Designing a minibinder against an OsmC family protein

The target is an OsmC family protein from Metabacillus fastidiosus, or possibly one domain of it. The site is mostly helical, with methionine, isoleucine and leucine side chains among many lysines and an arginine. All structures and outcomes here are expectations from a structure prediction model, so real binding may differ.

Target sequence: MEFTMKKEGGYTTDFSYGRIDISGDGENGFKPVDLFVASIAVCSGGMLRKIFDKMRIDITDLHVAAEGERNMEEAGRFEKINIHFRITGKDLNTEKVEKAMALSRKNCSMTQSIIGNIEVAETYEIISE

Starting binder, 63 residues: GPIKERVIEAMREEARRAGNRWAQDLADDLAEIIEEDPDYDDEDALEDMLDLFFDLYDEAQDQ

Co-folded model of the target and the binder:
């Protein structure tokens, strides 16, 4: 990947899907900290969605909320990322959902890449239809 | 049933051939799910679980 400096702030590059602007100021592009958390959250959600499909857990929606906890005394490094799944479906089996979440965590490359330095805490709630 | 046993053995044989612990753990995790839940006595459901094993295994090798 190669990034071009922008005069007003931040950097830009072309990914295969499209151009992205990245800037710590949040005015000239997406903030690096937001992209970092987003990559963990969406990787986790995408993996869980795939596993639900193959395990025949019939969801109608999977909402992903994520936030990071940073240590401002240690250069603002992430110490913890909290991910909350809102899982919508009819008559979902809680035990199967929990097994799917455990399997997803073990197979999520983004989560596994940061375990040991950043705690990843996953919680969920089932929304009955 | 014999189809359930074949699916479990297929995953475990591939994991042994690959020779890596992650693939063996994946096969064991899926085998446990399949063995504990009668929903996976159905042949189509078993095929989806076998497909899941190879999807995750291939993604790890190709990424």
């Amino acid at each position: 990947m190669e990034f071009t400096m922008k005069k007003e702030g931040g950097y830009t590059t072309d990914f295969s899907y499209g151009r992205i602007d990245i800037s710590g100021d949040g005015e000239n592009g997406f903030k690096p900290v937001d992209l970092f958390v987003a990559s963990i959250a969406v990787c986790s959600g995408g993996m869980l969605r795939k596993i639900f499909d193959k395990m025949r857990i019939d969801i109608t929606d999977l909402h992903v909320a994520a936030e990071g906890e940073r240590n401002m005394e240690e250069a603002g490094r992430f110490e913890k990322i909290n991910i909350h799944f809102r899982i919508t479906g009819k008559d979902l089996n809680t035990e199967k959902v929990e097994k799917a979440m455990a399997l997803s965590r073990k197979n999520c490359s983004m989560t596994q890449s940061i375990i040991g330095n950043i705690e990843v805490a996953e919680t969920y709630e089932i929304i009955s239809e | 049933g014999p189809i359930k046993e074949r699916v479990i053995e297929a995953m475990r044989e591939e994991a042994r051939r690959a020779g890596n612990r992650w693939a063996q753990d994946l096969a064991d995790d899926l085998a446990e799910i399949i063995e504990e839940d009668p929903d996976y006595d159905d042949e189509d459901a078993l095929e989806d679980m076998l497909d899941l094993f190879f999807d995750l295994y291939d993604e790890a090798q190709d990424q």

The binder meets the site with its second and third helices and the loop between them. Each mutant is compared with its parent, the best design so far, and its replacements are kept only if it ranks better.

The first mutant combines p.Leu30Tyr, p.Tyr40Met and p.Asp48Tyr, and ranks far worse. In the parent, Leu30 rests on target Leu103, loop residue Tyr40 hydrogen-bonds to the backbone of target Met55, and Asp48 pairs with target Arg56. Methionine lacks the hydroxyl and tyrosine the charge, but the mutant cannot be placed reliably, so its contacts are unknown.

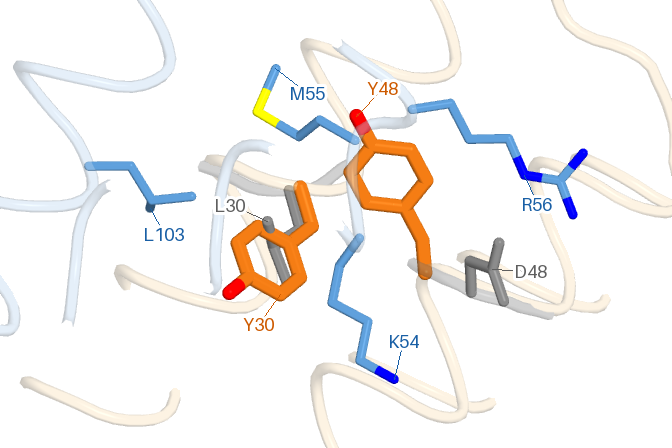
Replacements p.Asp48Tyr and p.Leu30Tyr, laid onto the parent's pose near target Lys54, Arg56 and Leu103, with old side chains gray, new ones orange and target residues blue. Throughout, dashed lines are the polar contacts of just the one model drawn; the text follows the consensus of the predictions, so the two can differ.

With p.Asp29Arg, p.Tyr40Glu and p.Ala45Gln, the design is a far poorer predicted binder. No dependable pose emerges. Asp29, in the second helix, normally forms a salt bridge with target Lys106, which arginine could repel. Glutamate also removes the Tyr40 ring that lies against target Met55 and Lys96.

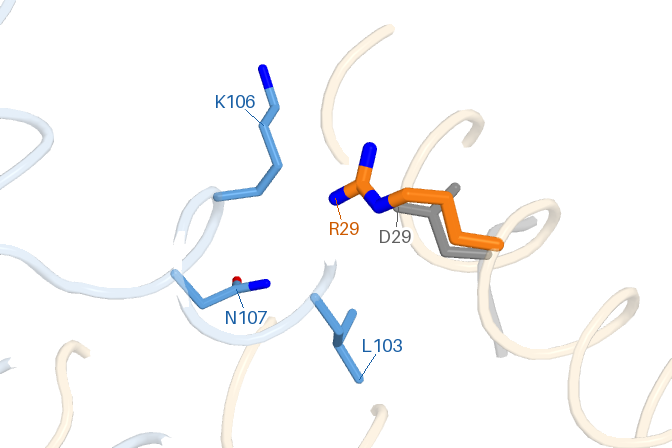
Replacement p.Asp29Arg beside target Leu103, Lys106 and Asn107.

The pair p.Tyr40Arg and p.Leu52Ala ranks worse. Arg40 preserves the contacts with target Met55 but loses target Lys96, a like charge. In the third helix, Ala52 still touches target Lys54 but no longer reaches target Ile51, so thinner hydrophobic packing may contribute.

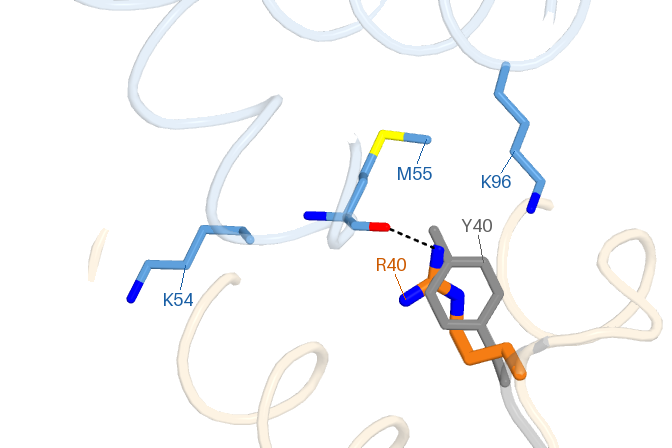
Replacement p.Tyr40Arg with target Lys54, Met55 and Lys96.

Combining p.Asp29Asn, p.Glu36Ala and p.Leu52Trp gives a far poorer predicted binder, whose placement is uncertain. The acids that paired with target Lys106 and Lys99 are neutralized, while a bulky ring replaces the leucine against target Ile51. Either change could be costly.

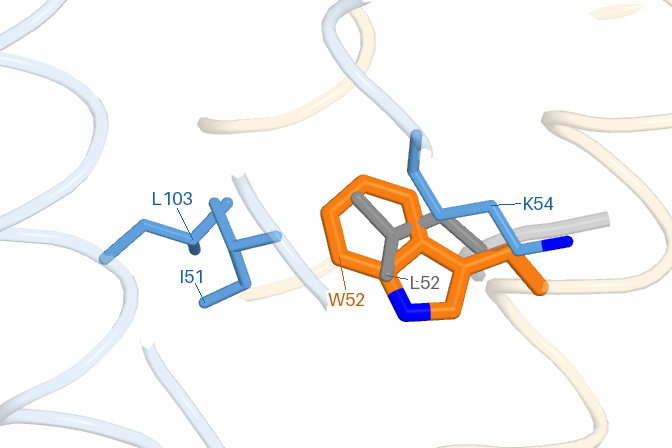
Replacement p.Leu52Trp near target Ile51, Lys54 and Leu103.

A mutant carrying p.Asp48Gln, p.Met49Trp and p.Asp55Tyr in the third helix ranks worse. Gln48 reduces the salt bridge with target Arg56 to a hydrogen bond, and Trp49 contacts target Met55 as methionine did. Tyr55 trades a salt bridge with target Lys54 for packing against target Met47 and Lys50, apparently too little compensation.

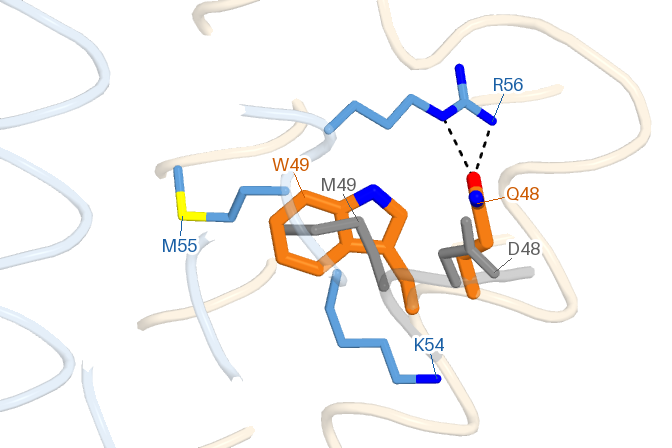
Replacements p.Asp48Gln and p.Met49Trp with target Lys54, Met55 and Arg56.

Together, p.Asp29Pro and p.Leu52Tyr rank far worse, and the model finds no convincing arrangement. Proline removes the charge facing target Lys106 and tends to break helices. Tyrosine may also be too large for the space beside target Ile51.

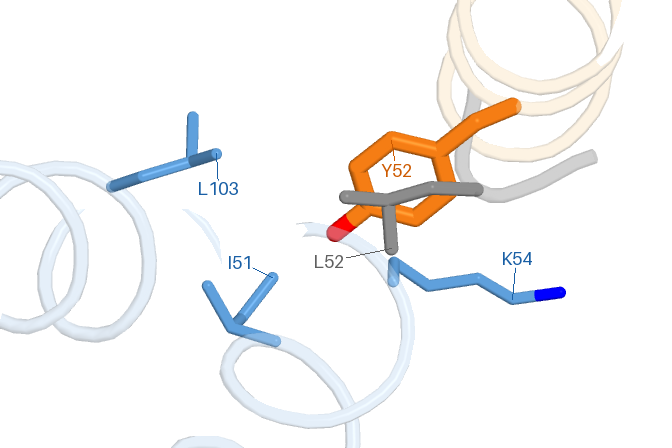
Replacement p.Leu52Tyr near target Ile51, Lys54 and Leu103.

The replacements p.Asp29Val, p.Glu36Asp and p.Asp55Gln make a poorer predicted binder. Salt bridges to target Lys106, Lys99 and Lys54 disappear, and binder Leu30 leaves target Leu103. Asp36 keeps its charge yet has no lasting partner, suggesting that an acid needs enough reach as well.

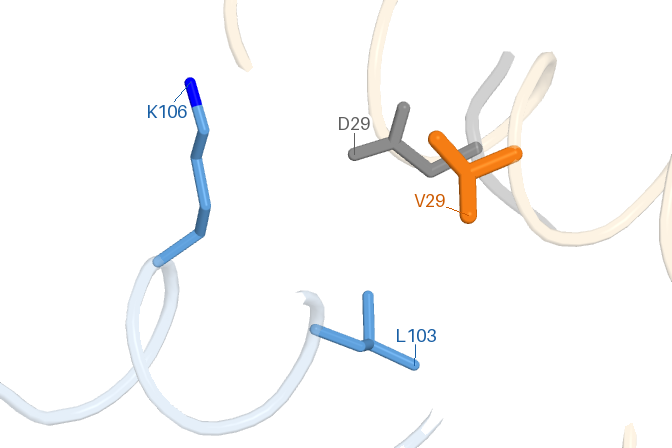
Replacement p.Asp29Val with target Leu103 and Lys106.

In the second helix, p.Leu26Asn, p.Ile33Phe and p.Glu36Trp together rank worse. Asn26 gains a hydrogen bond to target Asn107, Phe33 extends from target Met55 to Lys96, and Trp36 spreads over target Glu95, Lys96 and Lys99. However, the salt bridges from binder positions 36 and 39 go, as does Leu30's packing. Added surface does not seem to repay those losses.

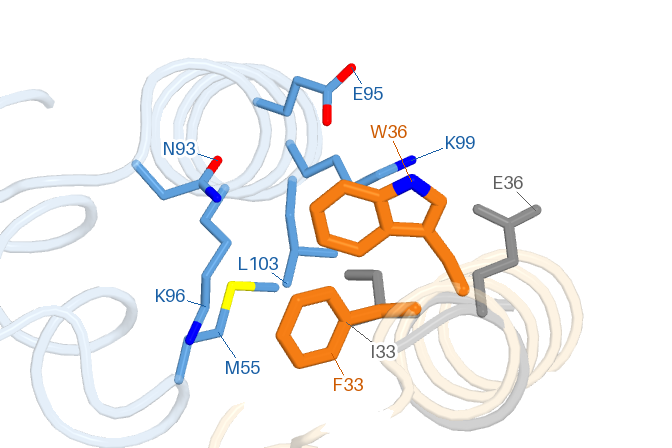
Replacements p.Ile33Phe and p.Glu36Trp with target Met55, Glu95, Lys96 and Lys99.

A poorer predicted binder results from p.Leu26Met with p.Asp48Glu. Met26 settles against target Asn107, which leucine only grazed. The longer Glu48 switches its salt bridge from target Arg56 to Lys54, and binder Asp42 takes up the arginine as Asp44 loses its backbone hydrogen bond there. These exchanges do not clearly explain the decline.

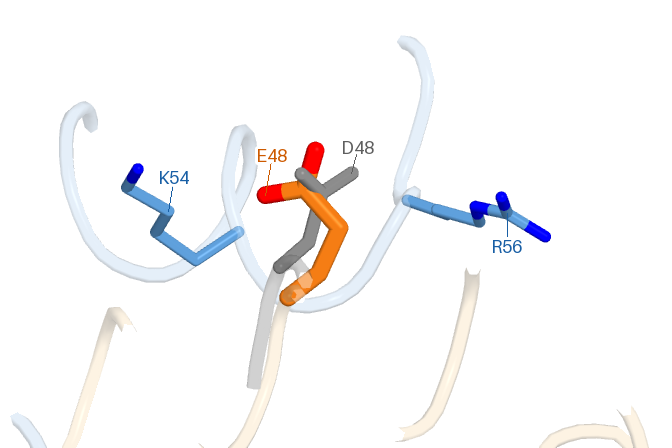
Replacement p.Asp48Glu with target Lys54 and Arg56.

The mutant with p.Trp22His and p.Asp48Ser ranks better and becomes the parent. His22, in the second helix, keeps tryptophan's hydrogen bond and packing with target Asn107 using a smaller ring. Ser48 gives up the salt bridge to target Arg56 and hydrogen-bonds to the backbone of target Lys54. A short hydroxyl side chain may suit this close approach, though either replacement could account for the gain.

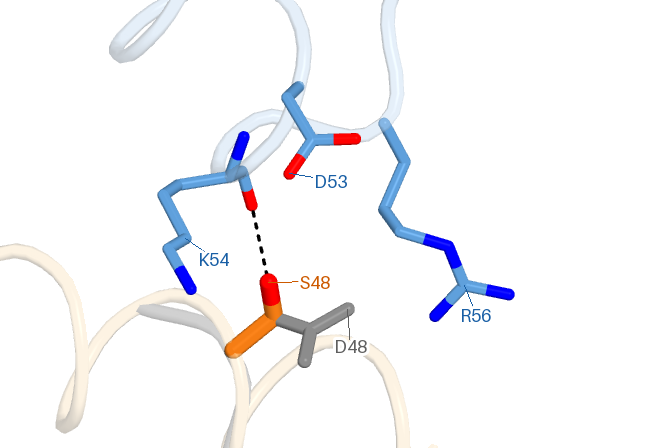
Replacement p.Asp48Ser with target Asp53, Lys54 and Arg56.

Introducing p.Ala45Trp and p.Leu52Trp yields a far poorer predicted binder. Trp45 lies against target Arg56 and bonds to the Lys54 backbone, while Trp52 adds target Leu103 to leucine's contacts. Meanwhile, binder Ser48 loses its backbone bond, Tyr40 its hydrogen bond to target Lys96, and Leu30 its packing. The large rings probably displace their neighbours.

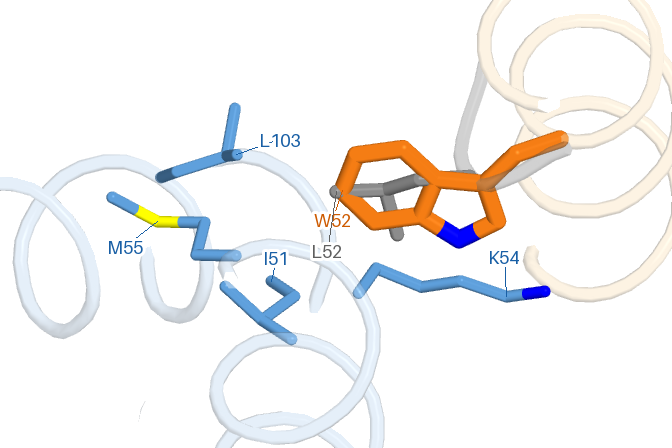
Replacement p.Leu52Trp with target Ile51, Lys54, Met55 and Leu103.

With p.Asp44Ala and p.Leu56Tyr, the design ranks far worse. Binder position 44 only brushes target Arg56, before and after. Leu56, in the third helix, touched target Met47 and Asn107, but tyrosine keeps only the latter. A polar ring may fit poorly here, although losing the acid could also matter.

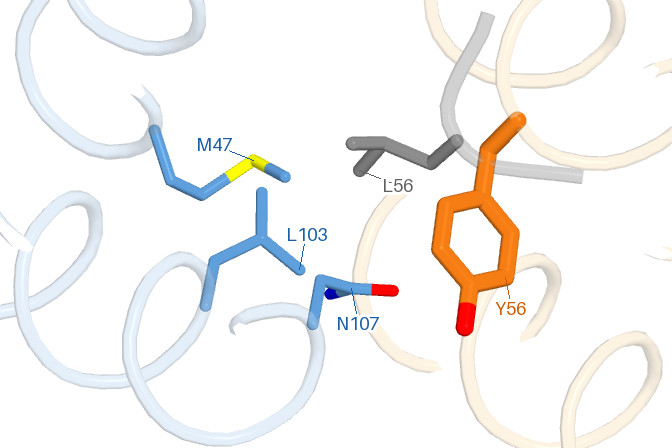
Replacement p.Leu56Tyr with target Met47, Leu103 and Asn107.

Pairing p.Asp51Glu with p.Leu52Val produces a far poorer predicted binder, with no trustworthy pose. Glutamate retains the charge that Asp51 offered target Lys54. Valine is shorter than leucine and less comfortable in a helix, so it may fail to fill the space against target Ile51.

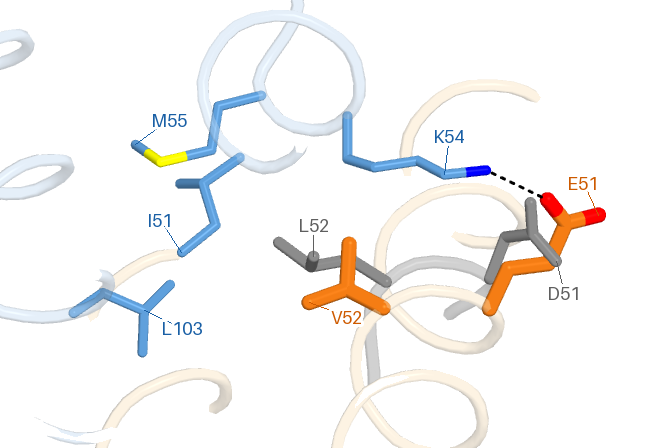
Replacements p.Leu52Val and p.Asp51Glu near target Ile51, Lys54 and Met55.

Pairing p.Asp51Glu with p.Leu56Ile gives a better predicted binder, and both are carried forward. Glu51 keeps the salt bridge to target Lys54 and also lies along its side chain. Ile56 adds target Ile51 to the contacts with Met47 and Asn107, suggesting a snugger fit. Since Glu51 is tolerated here, Val52 is the likelier cause of the previous result.

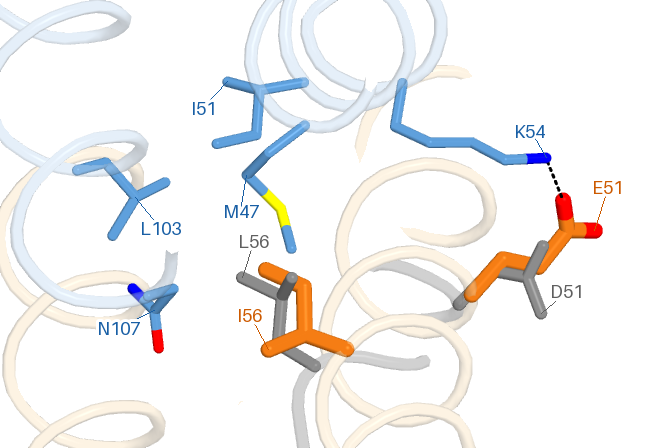
Replacements p.Leu56Ile and p.Asp51Glu with target Met47, Ile51, Lys54 and Asn107.

The combination of p.Ala45Lys and p.Ile56Phe ranks worse. Phe56 touches the same target residues as isoleucine, while Lys45 presses against target Arg56, bringing like charges together. Binder Asp39, Tyr40 and Glu51 each lose some packing, perhaps because the larger side chains shift the fit.

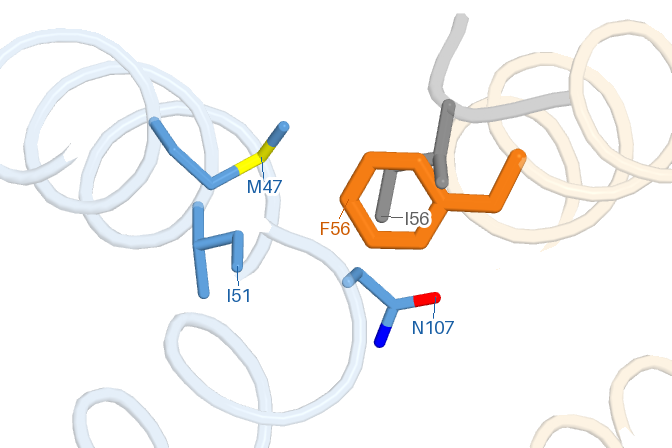
Replacement p.Ile56Phe with target Met47, Ile51 and Asn107.

Two tryptophans, p.Asp29Trp and p.Tyr40Trp, make a far poorer predicted binder that the model cannot position with confidence. The acid facing target Lys106 is gone, and the larger ring at binder position 40 may not reproduce tyrosine's bond to the target Met55 backbone.

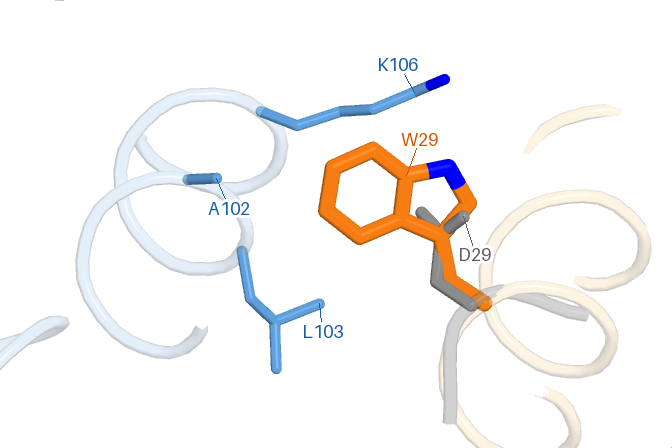
Replacement p.Asp29Trp near target Ala102, Leu103 and Lys106.

The mutant with p.Asp42Thr, p.Glu43Pro and p.Tyr57Leu ranks better and takes over as parent. The contacts do not explain why: loop residue Thr42 gives up a salt bridge to target Arg56, binder Asp55 loses its own to target Lys54, and binder positions 43 and 57 have no stable target contact before or after. Proline at the start of the third helix might steady the binder's fold.

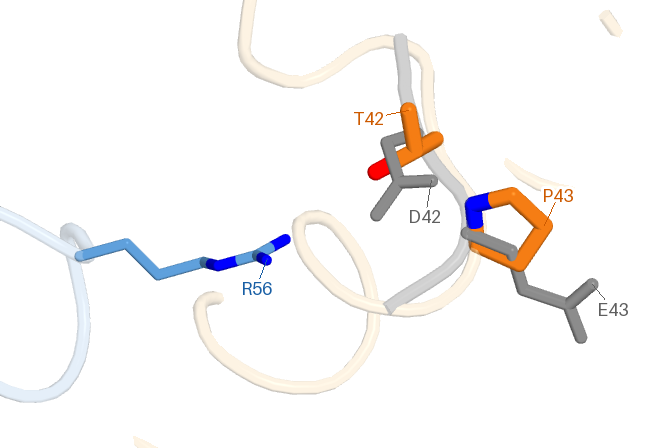
Replacements p.Asp42Thr and p.Glu43Pro near target Arg56.

A design bearing p.Asp37Ser, p.Tyr40Ile and p.Ser48Asp is a poorer predicted binder. In the loop, Ser37 loses the salt bridge to target Lys96, and Ile40 loses tyrosine's hold on target Met55. Asp48 recovers the salt bridge to target Arg56 at the expense of serine's backbone bond, evidently without rescuing the design.

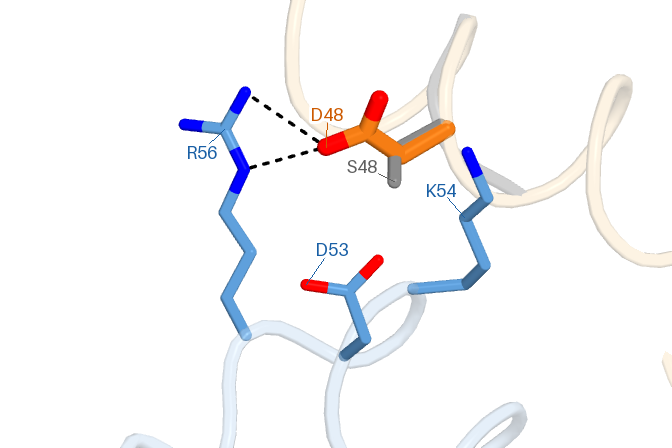
Replacement p.Ser48Asp with target Asp53, Lys54 and Arg56.

With p.Asp44Trp and p.Ala45Gln, the mutant ranks far worse. Trp44 now leans on target Arg56, Gln45 skims it as alanine did, and binder Ser48 stops packing against target Lys54. These modest changes hardly explain so large a drop, though removing an acid near the helix's start could destabilize it.

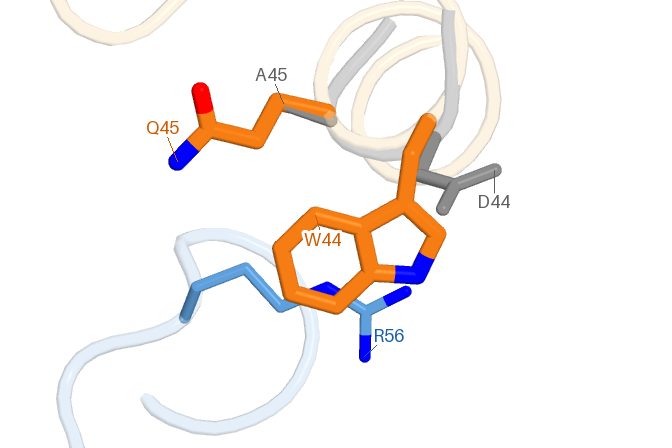
Replacements p.Asp44Trp and p.Ala45Gln beside target Arg56.

The best design overall carries p.Trp22His, p.Asp42Thr, p.Glu43Pro, p.Asp48Ser, p.Asp51Glu, p.Leu56Ile and p.Tyr57Leu. It ranks far better than the start, and its interface is predicted with confidence.

Final binder: GPIKERVIEAMREEARRAGNRHAQDLADDLAEIIEEDPDYDTPDALESMLELFFDILDEAQDQ

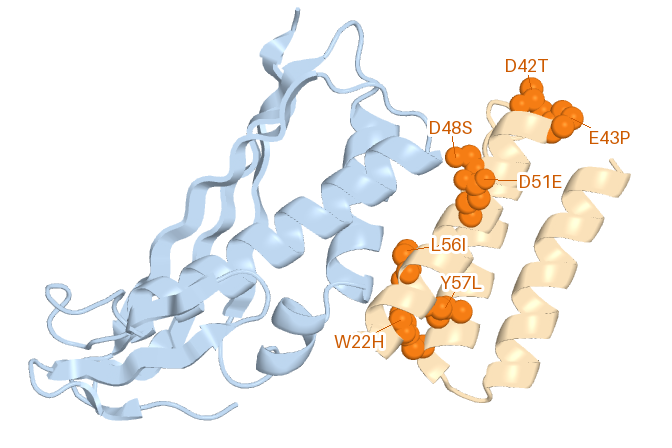
The final complex, with the target pale blue, the binder pale orange and side chains that differ from the start as orange spheres.

Because replacements always came in groups, preferences at single positions remain inferences. The predictions favor a core of medium-sized hydrophobic side chains: binder Leu30 against target Leu103, Met49 against target Met55, Leu52 against target Ile51, and Ile56 against target Met47. Around it, they favor acids that reach the lysines, with binder Asp29, Glu36 and Glu51 meeting target Lys106, Lys99 and Lys54 respectively, and Asp37 and Asp39 sharing target Lys96. Hydrogen bonds complete the interface, from binder Tyr40 and Ser48 to the backbones of target Met55 and Lys54, and from binder His22 and Gln63 to target Asn107 and Ser109. A salt bridge to target Arg56 appears dispensable.

In the binder, the predictions argue against replacing Asp29 or Tyr40, shrinking or enlarging Leu52, putting an aromatic ring at position 56, and adding bulk at positions 44 and 45.